Side-chain swaps in a minibinder against MobA

The target is molybdopterin-guanine dinucleotide biosynthesis protein MobA from Candidatus Cloacimonadota: MPFSNILALIPASGKGNRFGQPKHQAIIKGKSFITCILDTLKEAGINNIYIAKDFKTKDMLSTLRYALKQLNTDIFAGFLIFPVDHPLVQCSTINSLCSAFNQIPEIVIRPCYNGQSGHPVIIPSTLDLFKDDYEQGLAYIIRTQAKGIFDLPVEDKSILLNINRPGDLIWT

The starting design is a 79-residue minibinder: EVVVKEIDDEDVDEESKKKYKKIKKQLKKLAKIAGKPISFTLKKTKNSPKIAYKQLLVVAKKYKSRPKVRKFIKELKKQ

Co-folded model of the target and the binder:
Amino acid sequence: MPFSNILALIPASGKGNRFGQPKHQAIIKGKSFITCILDTLKEAGINNIYIAKDFKTKDMLSTLRYALKQLNTDIFAGFLIFPVDHPLVQCSTINSLCSAFNQIPEIVIRPCYNGQSGHPVIIPSTLDLFKDDYEQGLAYIIRTQAKGIFDLPVEDKSILLNINRPGDLIWT
Amino acid sequence: EVVVKEIDDEDVDEESKKKYKKIKKQLKKLAKIAGKPISFTLKKTKNSPKIAYKQLLVVAKKYKSRPKVRKFIKELKKQ
């Protein structure tokens, strides 16, 4: 399997969705957000997947920390952080990110469309998500610990599209 | 547009500085040839030129359908 060294983490816990239901249960084109993401990951060749749900955590970093405590992640070189509110990200985008990560596993890789970075992101497993509680979240850990940040050009504008309410489902 | 951001974490020797400067020029040339903005941020260490070169190759290969980019890659590999 081409990406067996990468664990996809889908933070899906949280009560504050503006959709009127948990984000992982919302429906697009007859599929839940989770199902859309799982289908895309599978098509891209990602088979190591953990859905971080049913936790009473306040933010993404707390959710990721809790998820990592439940897992033996020693075999993974990187974590693909795939927020549930980006269900339209294309398979080719995931493939490009993971392929680039396998060439440069020392740095953080983000997709970039028209000069704007989005999701999902890949972080090296060498980043210490448990070091010092700064309330600034995952972005602060990346900024302070990463050896580099690679904004990988992609042609997929959906990397910038959070779907948090019905109006966000307008197709482009 | 070309954006290369550096974050200095330590002093690096003059050889590494020269390599990094050369790679920055190559990134600007690639962005112009490809007609695409290229952006990345690196901590400036002795390994940063090697990482920057790998990033340059990844971006260049992504646009290899363009003849000027293929020529750029061929010239780059002569180094």

The site combines a target strand, G148 to P153, with the loop from I104 to I107 and nearby helical residues such as A100 and Q103. The binder faces it with its second strand and second helix. Residues numbered up to 79 below are the binder's, and all higher numbers are the target's.

Every structure and every effect on binding here is a computer prediction, not a measurement. Each mutant is built on, and compared with, the best design so far, called the parent sequence.

1. When D9G+Y63K is introduced into the starting design, predicted binding improves. Neither loop position 9 nor helix position 63 holds a steady target contact, before or after. Elsewhere, S39 now packs against P153, and K46 against G148 and I149, so the benefit may be indirect and cannot be assigned to either swap. Both are carried forward.

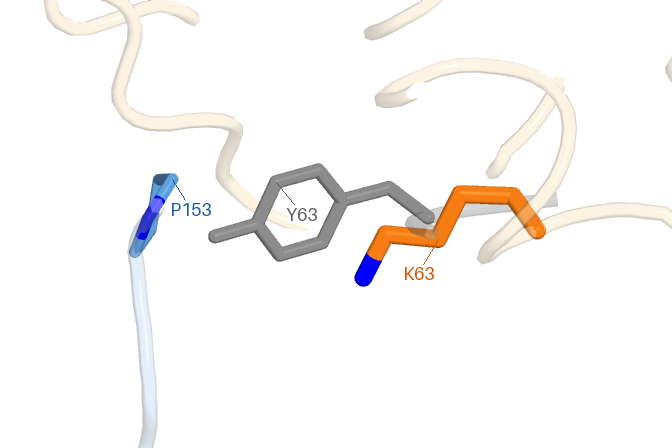
Y63K beside target P153, with the old side chain gray, the new one orange and target residues blue. Dashes in these pictures mark polar contacts in a single prediction; the text follows the consensus of the predictions, so the two can differ.

2. K54A, set against the parent sequence, is computed to bind far worse. On the second helix, K54 lies against I104 and forms a salt bridge with E106. Lysine suits such a spot because it has a greasy stem and a charged tip. Alanine offers neither reach nor charge, which probably explains why no reliable complex emerges.

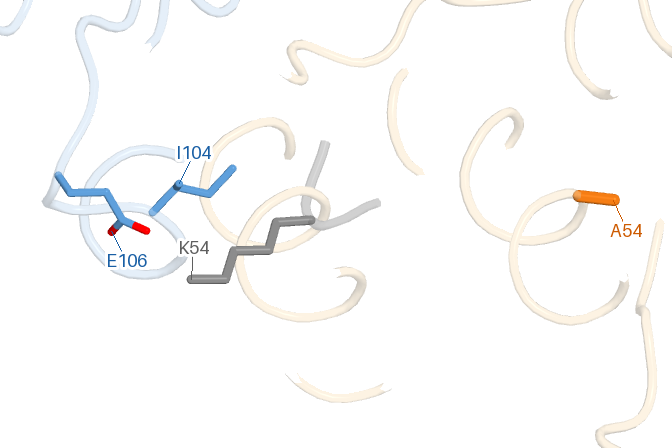
K54A laid onto the earlier design's pose, with target I104 and E106.

3. It would seem that K46Y+N47F+V58I lowers predicted affinity. K46 hydrogen-bonds to the backbone of R143 and A146, and N47 to that of I149. Y46 merely rests against K147, and F47 has no lasting contact. I58 keeps the valine's partners, but the binder shifts and the K54 salt bridge goes. Lost polar anchors are a plausible cause, though the swaps are not separated.

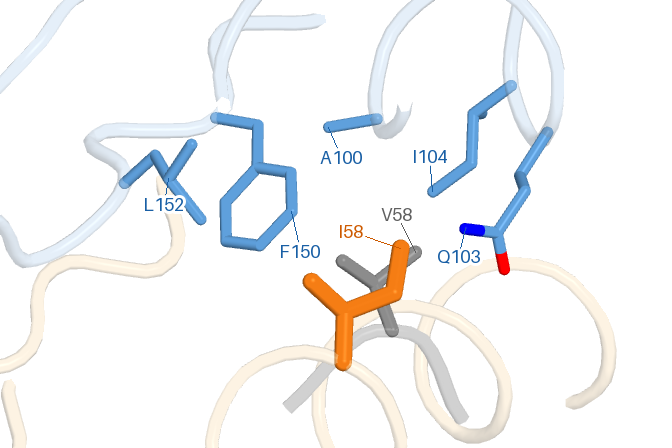
V58I with target A100, Q103, I104, F150 and L152.

4. With L42I in the parent sequence, modelled binding weakens. This second-strand position makes no steady target contact in either form, yet its neighbor K43 loses a salt bridge to D151, and S39 leaves P153. Branching closer to the backbone may alter how the strand sits.

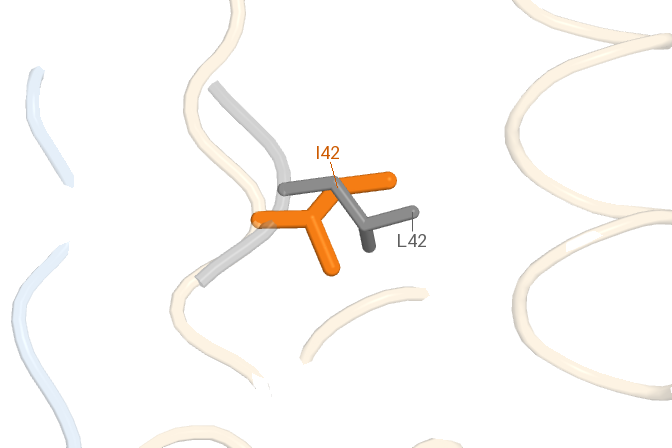
L42I, with no target residue close enough to be drawn.

5. Mutant K5Q versus the parent sequence comes out worse in the prediction. K5, on the first strand, only grazes G115, and glutamine makes no steady contact. So faint a touch does not really explain the result.

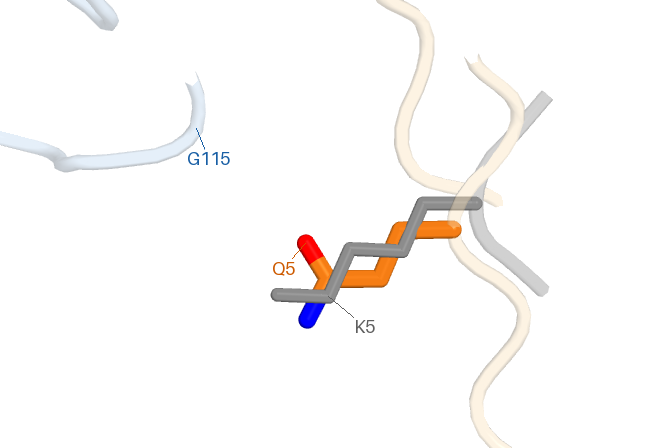
K5Q with target G115.

6. N47M+K54P+K61S appears to leave predicted affinity far lower. No credible pose remains. The swaps remove the side chains that bond to the I149 backbone, E106 and Q103, respectively, and proline also tends to break helices. Mutant 2 suggests that losing K54 could be enough.

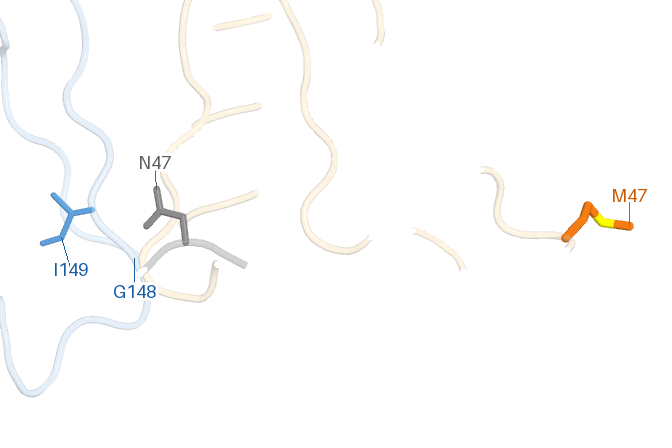
N47M laid onto the earlier design's pose, with target G148 and I149.

7. When K43E enters the parent sequence, computed binding is greatly weakened. On the second strand, K43 packs against I149 and pairs with D151, despite having positive R110 nearby. Glutamate only brushes I149 and shares the charge of D151. In this pose, the acidic partner seems to matter more than the basic neighbor.

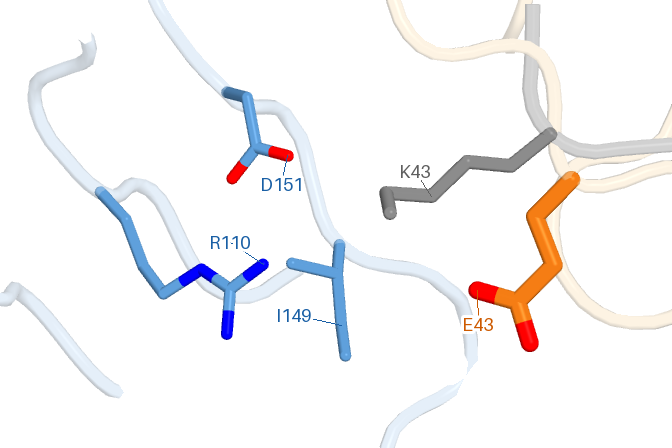
K43E with target R110, I149 and D151.

8. Against the parent sequence, Q55I is predicted to bind far better. Glutamine at this second-helix position touches F150, while isoleucine reaches both F150 and I104, plausibly a better match for their nonpolar surfaces. The pose shifts: S39 hydrogen-bonds to D151, including backbone to backbone, and K36 forms a salt bridge with E155. K43 moves away from R110 and I149. Q55I is carried forward.

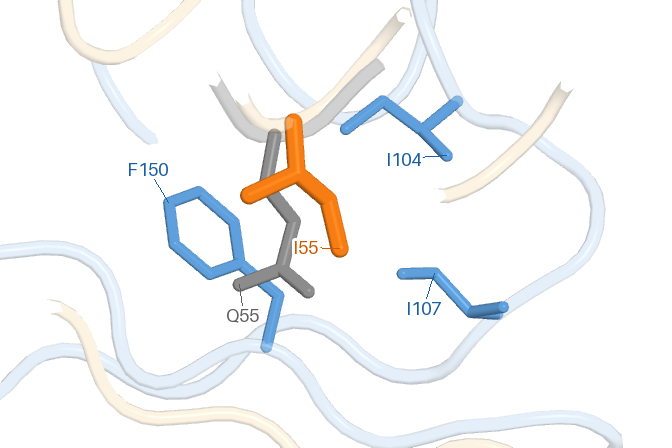
Q55I with target I104, I107 and F150.

9. It looks as though K36H+F40Q leaves modelled affinity much lower. The loop histidine gives up the E155 salt bridge and just skims P153, while the strand glutamine loses the phenylalanine's packing against F150. The binder shifts and S39 lets go of D151. New bonds from K44 and K46 evidently do not compensate, and either swap could be responsible.

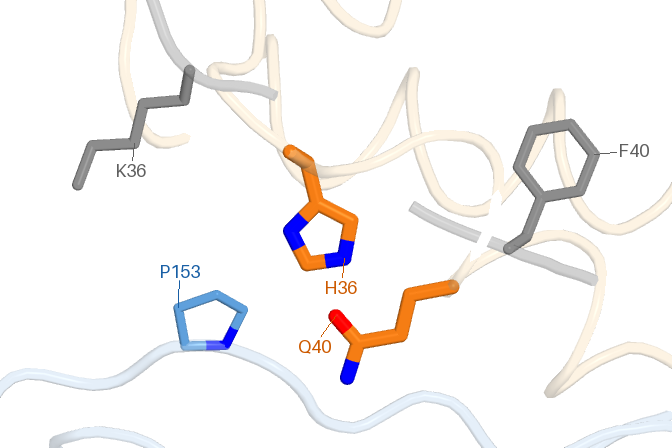
K36H+F40Q, with the old binder laid onto the new pose and target P153 drawn.

10. Putting I55Y into the parent sequence weakens predicted binding sharply. Isoleucine fits against I104 and F150, but with tyrosine the binder finds no dependable placement. A large ring with a polar tip is probably more than this space accepts.

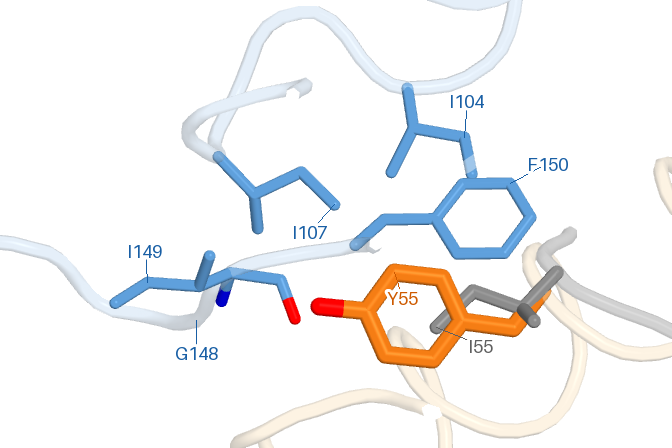
I55Y with target I104, I107, G148, I149 and F150.

11. V59T+K68E and the parent sequence are about equivalent in computed binding. Threonine resembles valine in shape but is more polar, and the contact with F150 fades to a light touch. Position 68, on the third helix, has no steady contact either way. Position 59 seems fairly forgiving, but the parent sequence stays.

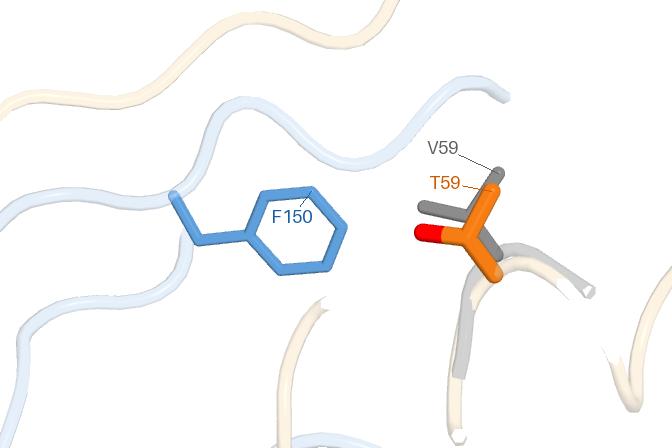
V59T with target F150.

12. It would seem that I51E+I55L makes predicted affinity far lower. I51 lies against E106 and I107, so glutamate would bring a negative charge to an acidic and a nonpolar neighbor. Leucine at 55 stays hydrophobic but branches differently. No reliable pose is found, and the blame cannot be divided.

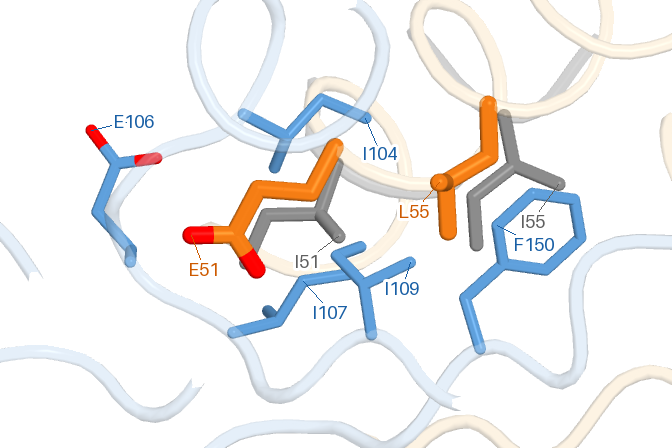
I51E+I55L with target I104, E106, I107, I109 and F150.

13. When V4G+A52L is introduced, modelled binding is essentially unchanged. Neither position, on the first strand and second helix respectively, engages the target before or after. K43 gains a hydrogen bond to the T144 backbone without evident benefit, and the swaps are not kept.

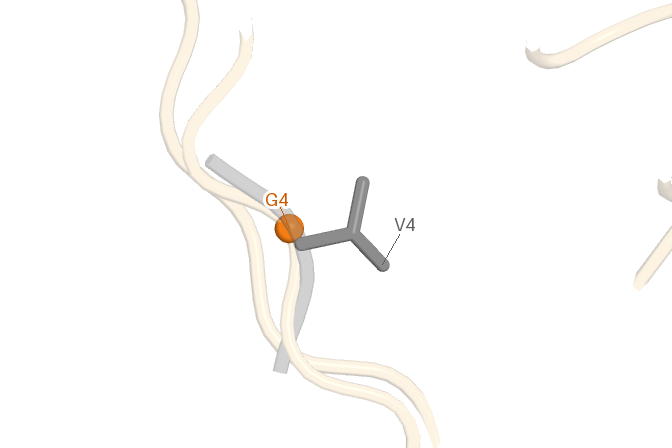
V4G, with no target residue close enough to be drawn.

14. A52L alone, compared with the parent sequence, gives about the same predicted binding. Although it follows I51 in the helix, neither alanine nor leucine makes steady contact with the target. Extra hydrophobic bulk apparently earns nothing without a partner.

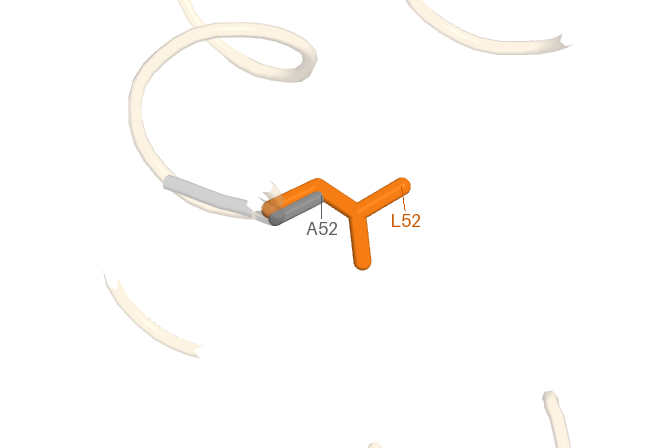
A52L, with no target residue close enough to be drawn.

15. T41V+K43L+I51V appears to lower computed affinity greatly. In the parent sequence, T41 and K43 make backbone hydrogen bonds with I149 and K147, pairing binder strand with target strand. In the shifted mutant these are gone, as is the S39 link to D151, and V41 and L43 simply pack against D151 and I149. The shorter V51 hardly reaches E106 and I107. Side chains can evidently affect backbone pairing, though no single swap is isolated.

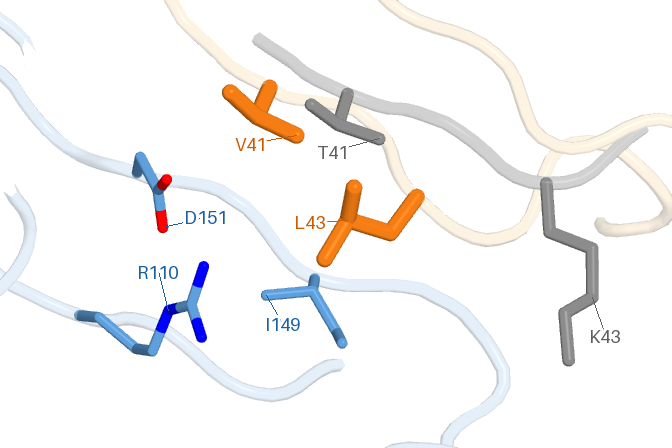
T41V+K43L, with the old binder laid onto the new pose and target R110, I149 and D151 drawn.

16. With K43T+I55M added, predicted binding is much weaker. T43 keeps the backbone bond to K147 but loses the packing against it, and M55 still touches I104 and F150. These modest changes explain little of so large a drop. Flexible methionine may fit less snugly, or the long lysine may be missed.

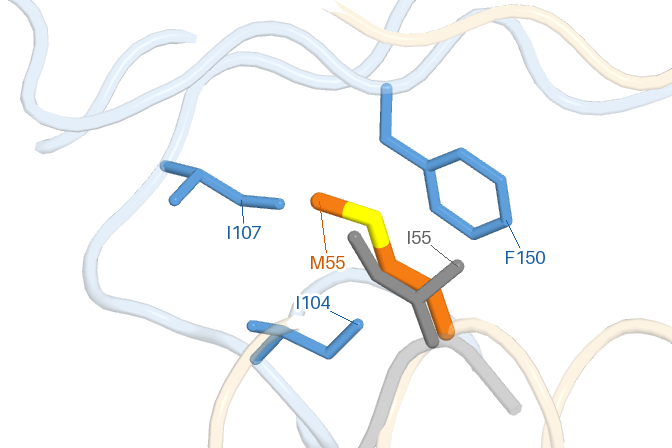
I55M with target I104, I107 and F150.

17. S39R+F40M+K62F versus the parent sequence is worse in modelled binding. R39 keeps the backbone pairing with D151, adds a salt bridge to it and bonds to the G115 backbone. F62 retains L152 and also reaches S96. M40, however, only grazes I149 and F150. Loss of the aromatic ring may outweigh the gains, which would fit mutant 9, but this remains an inference.

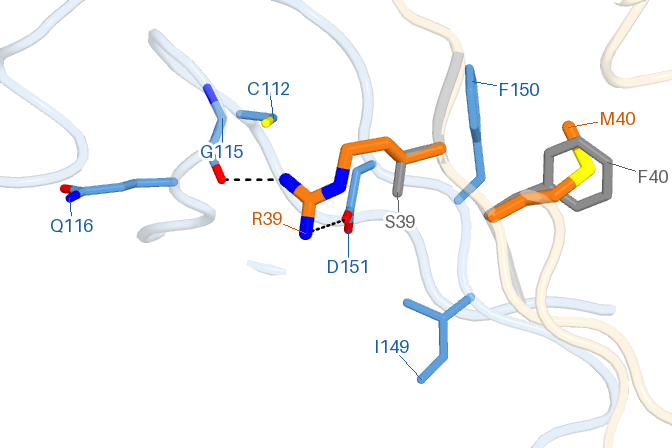
S39R+F40M with target C112, G115, Q116, I149, F150 and D151.

18. It would seem that K29R+P37K+N47D raises predicted affinity. N47 has no steady contact in the current pose, whereas D47 forms a salt bridge with K147. K37 brushes P153, and position 29, on the first helix, stays out of contact. T41 gains packing against I149, while K36 loses E155. The new charge pair is an appealing explanation, but it is not tested alone. All three swaps are kept.

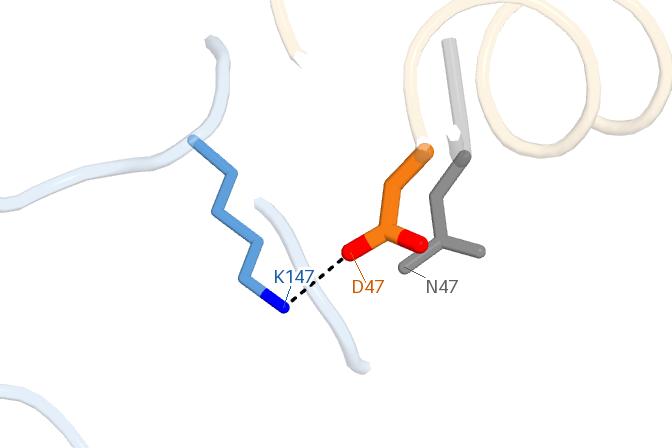
N47D with target K147.

The best design overall carries D9G+K29R+P37K+N47D+Q55I+Y63K. It has a confidently modelled interface and is predicted to bind far better than the start.

Its sequence is: EVVVKEIDGEDVDEESKKKYKKIKKQLKRLAKIAGKKISFTLKKTKDSPKIAYKILLVVAKKKKSRPKVRKFIKELKKQ

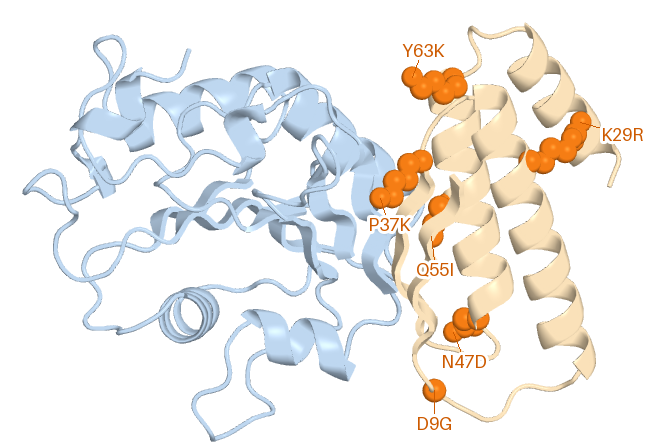
The final complex, with the target pale blue, the binder pale orange and side chains that differ from the start as orange spheres.

For this target, the predictions favor a binder that pairs with the exposed strand and covers the neighboring hydrophobic patch. Binder S39, T41 and K43 make backbone hydrogen bonds with target D151, I149 and K147. Small polar residues at 39 and 41 and a lysine at 43 go with that arrangement, while aromatic F40 rests against F150.

On the helix, the clearest preference is for compact, hydrophobic isoleucine at 55, against I104, I107 and F150, and for lysine at 54, spanning I104 and E106. I51, V58, V59 and K62 complete the packing, with 59 apparently tolerating threonine. An acid at 47 facing K147 looks helpful, on weaker evidence.

The predictions argue against shortening K54, putting glutamine or tyrosine at 55, and making 43 acidic. Replacing F40 or I51 also looks risky, though those swaps appear only in combination. Even a conservative swap without target contacts, such as L42I, can cost predicted affinity, so the position of the strand deserves as much attention as the contacts themselves.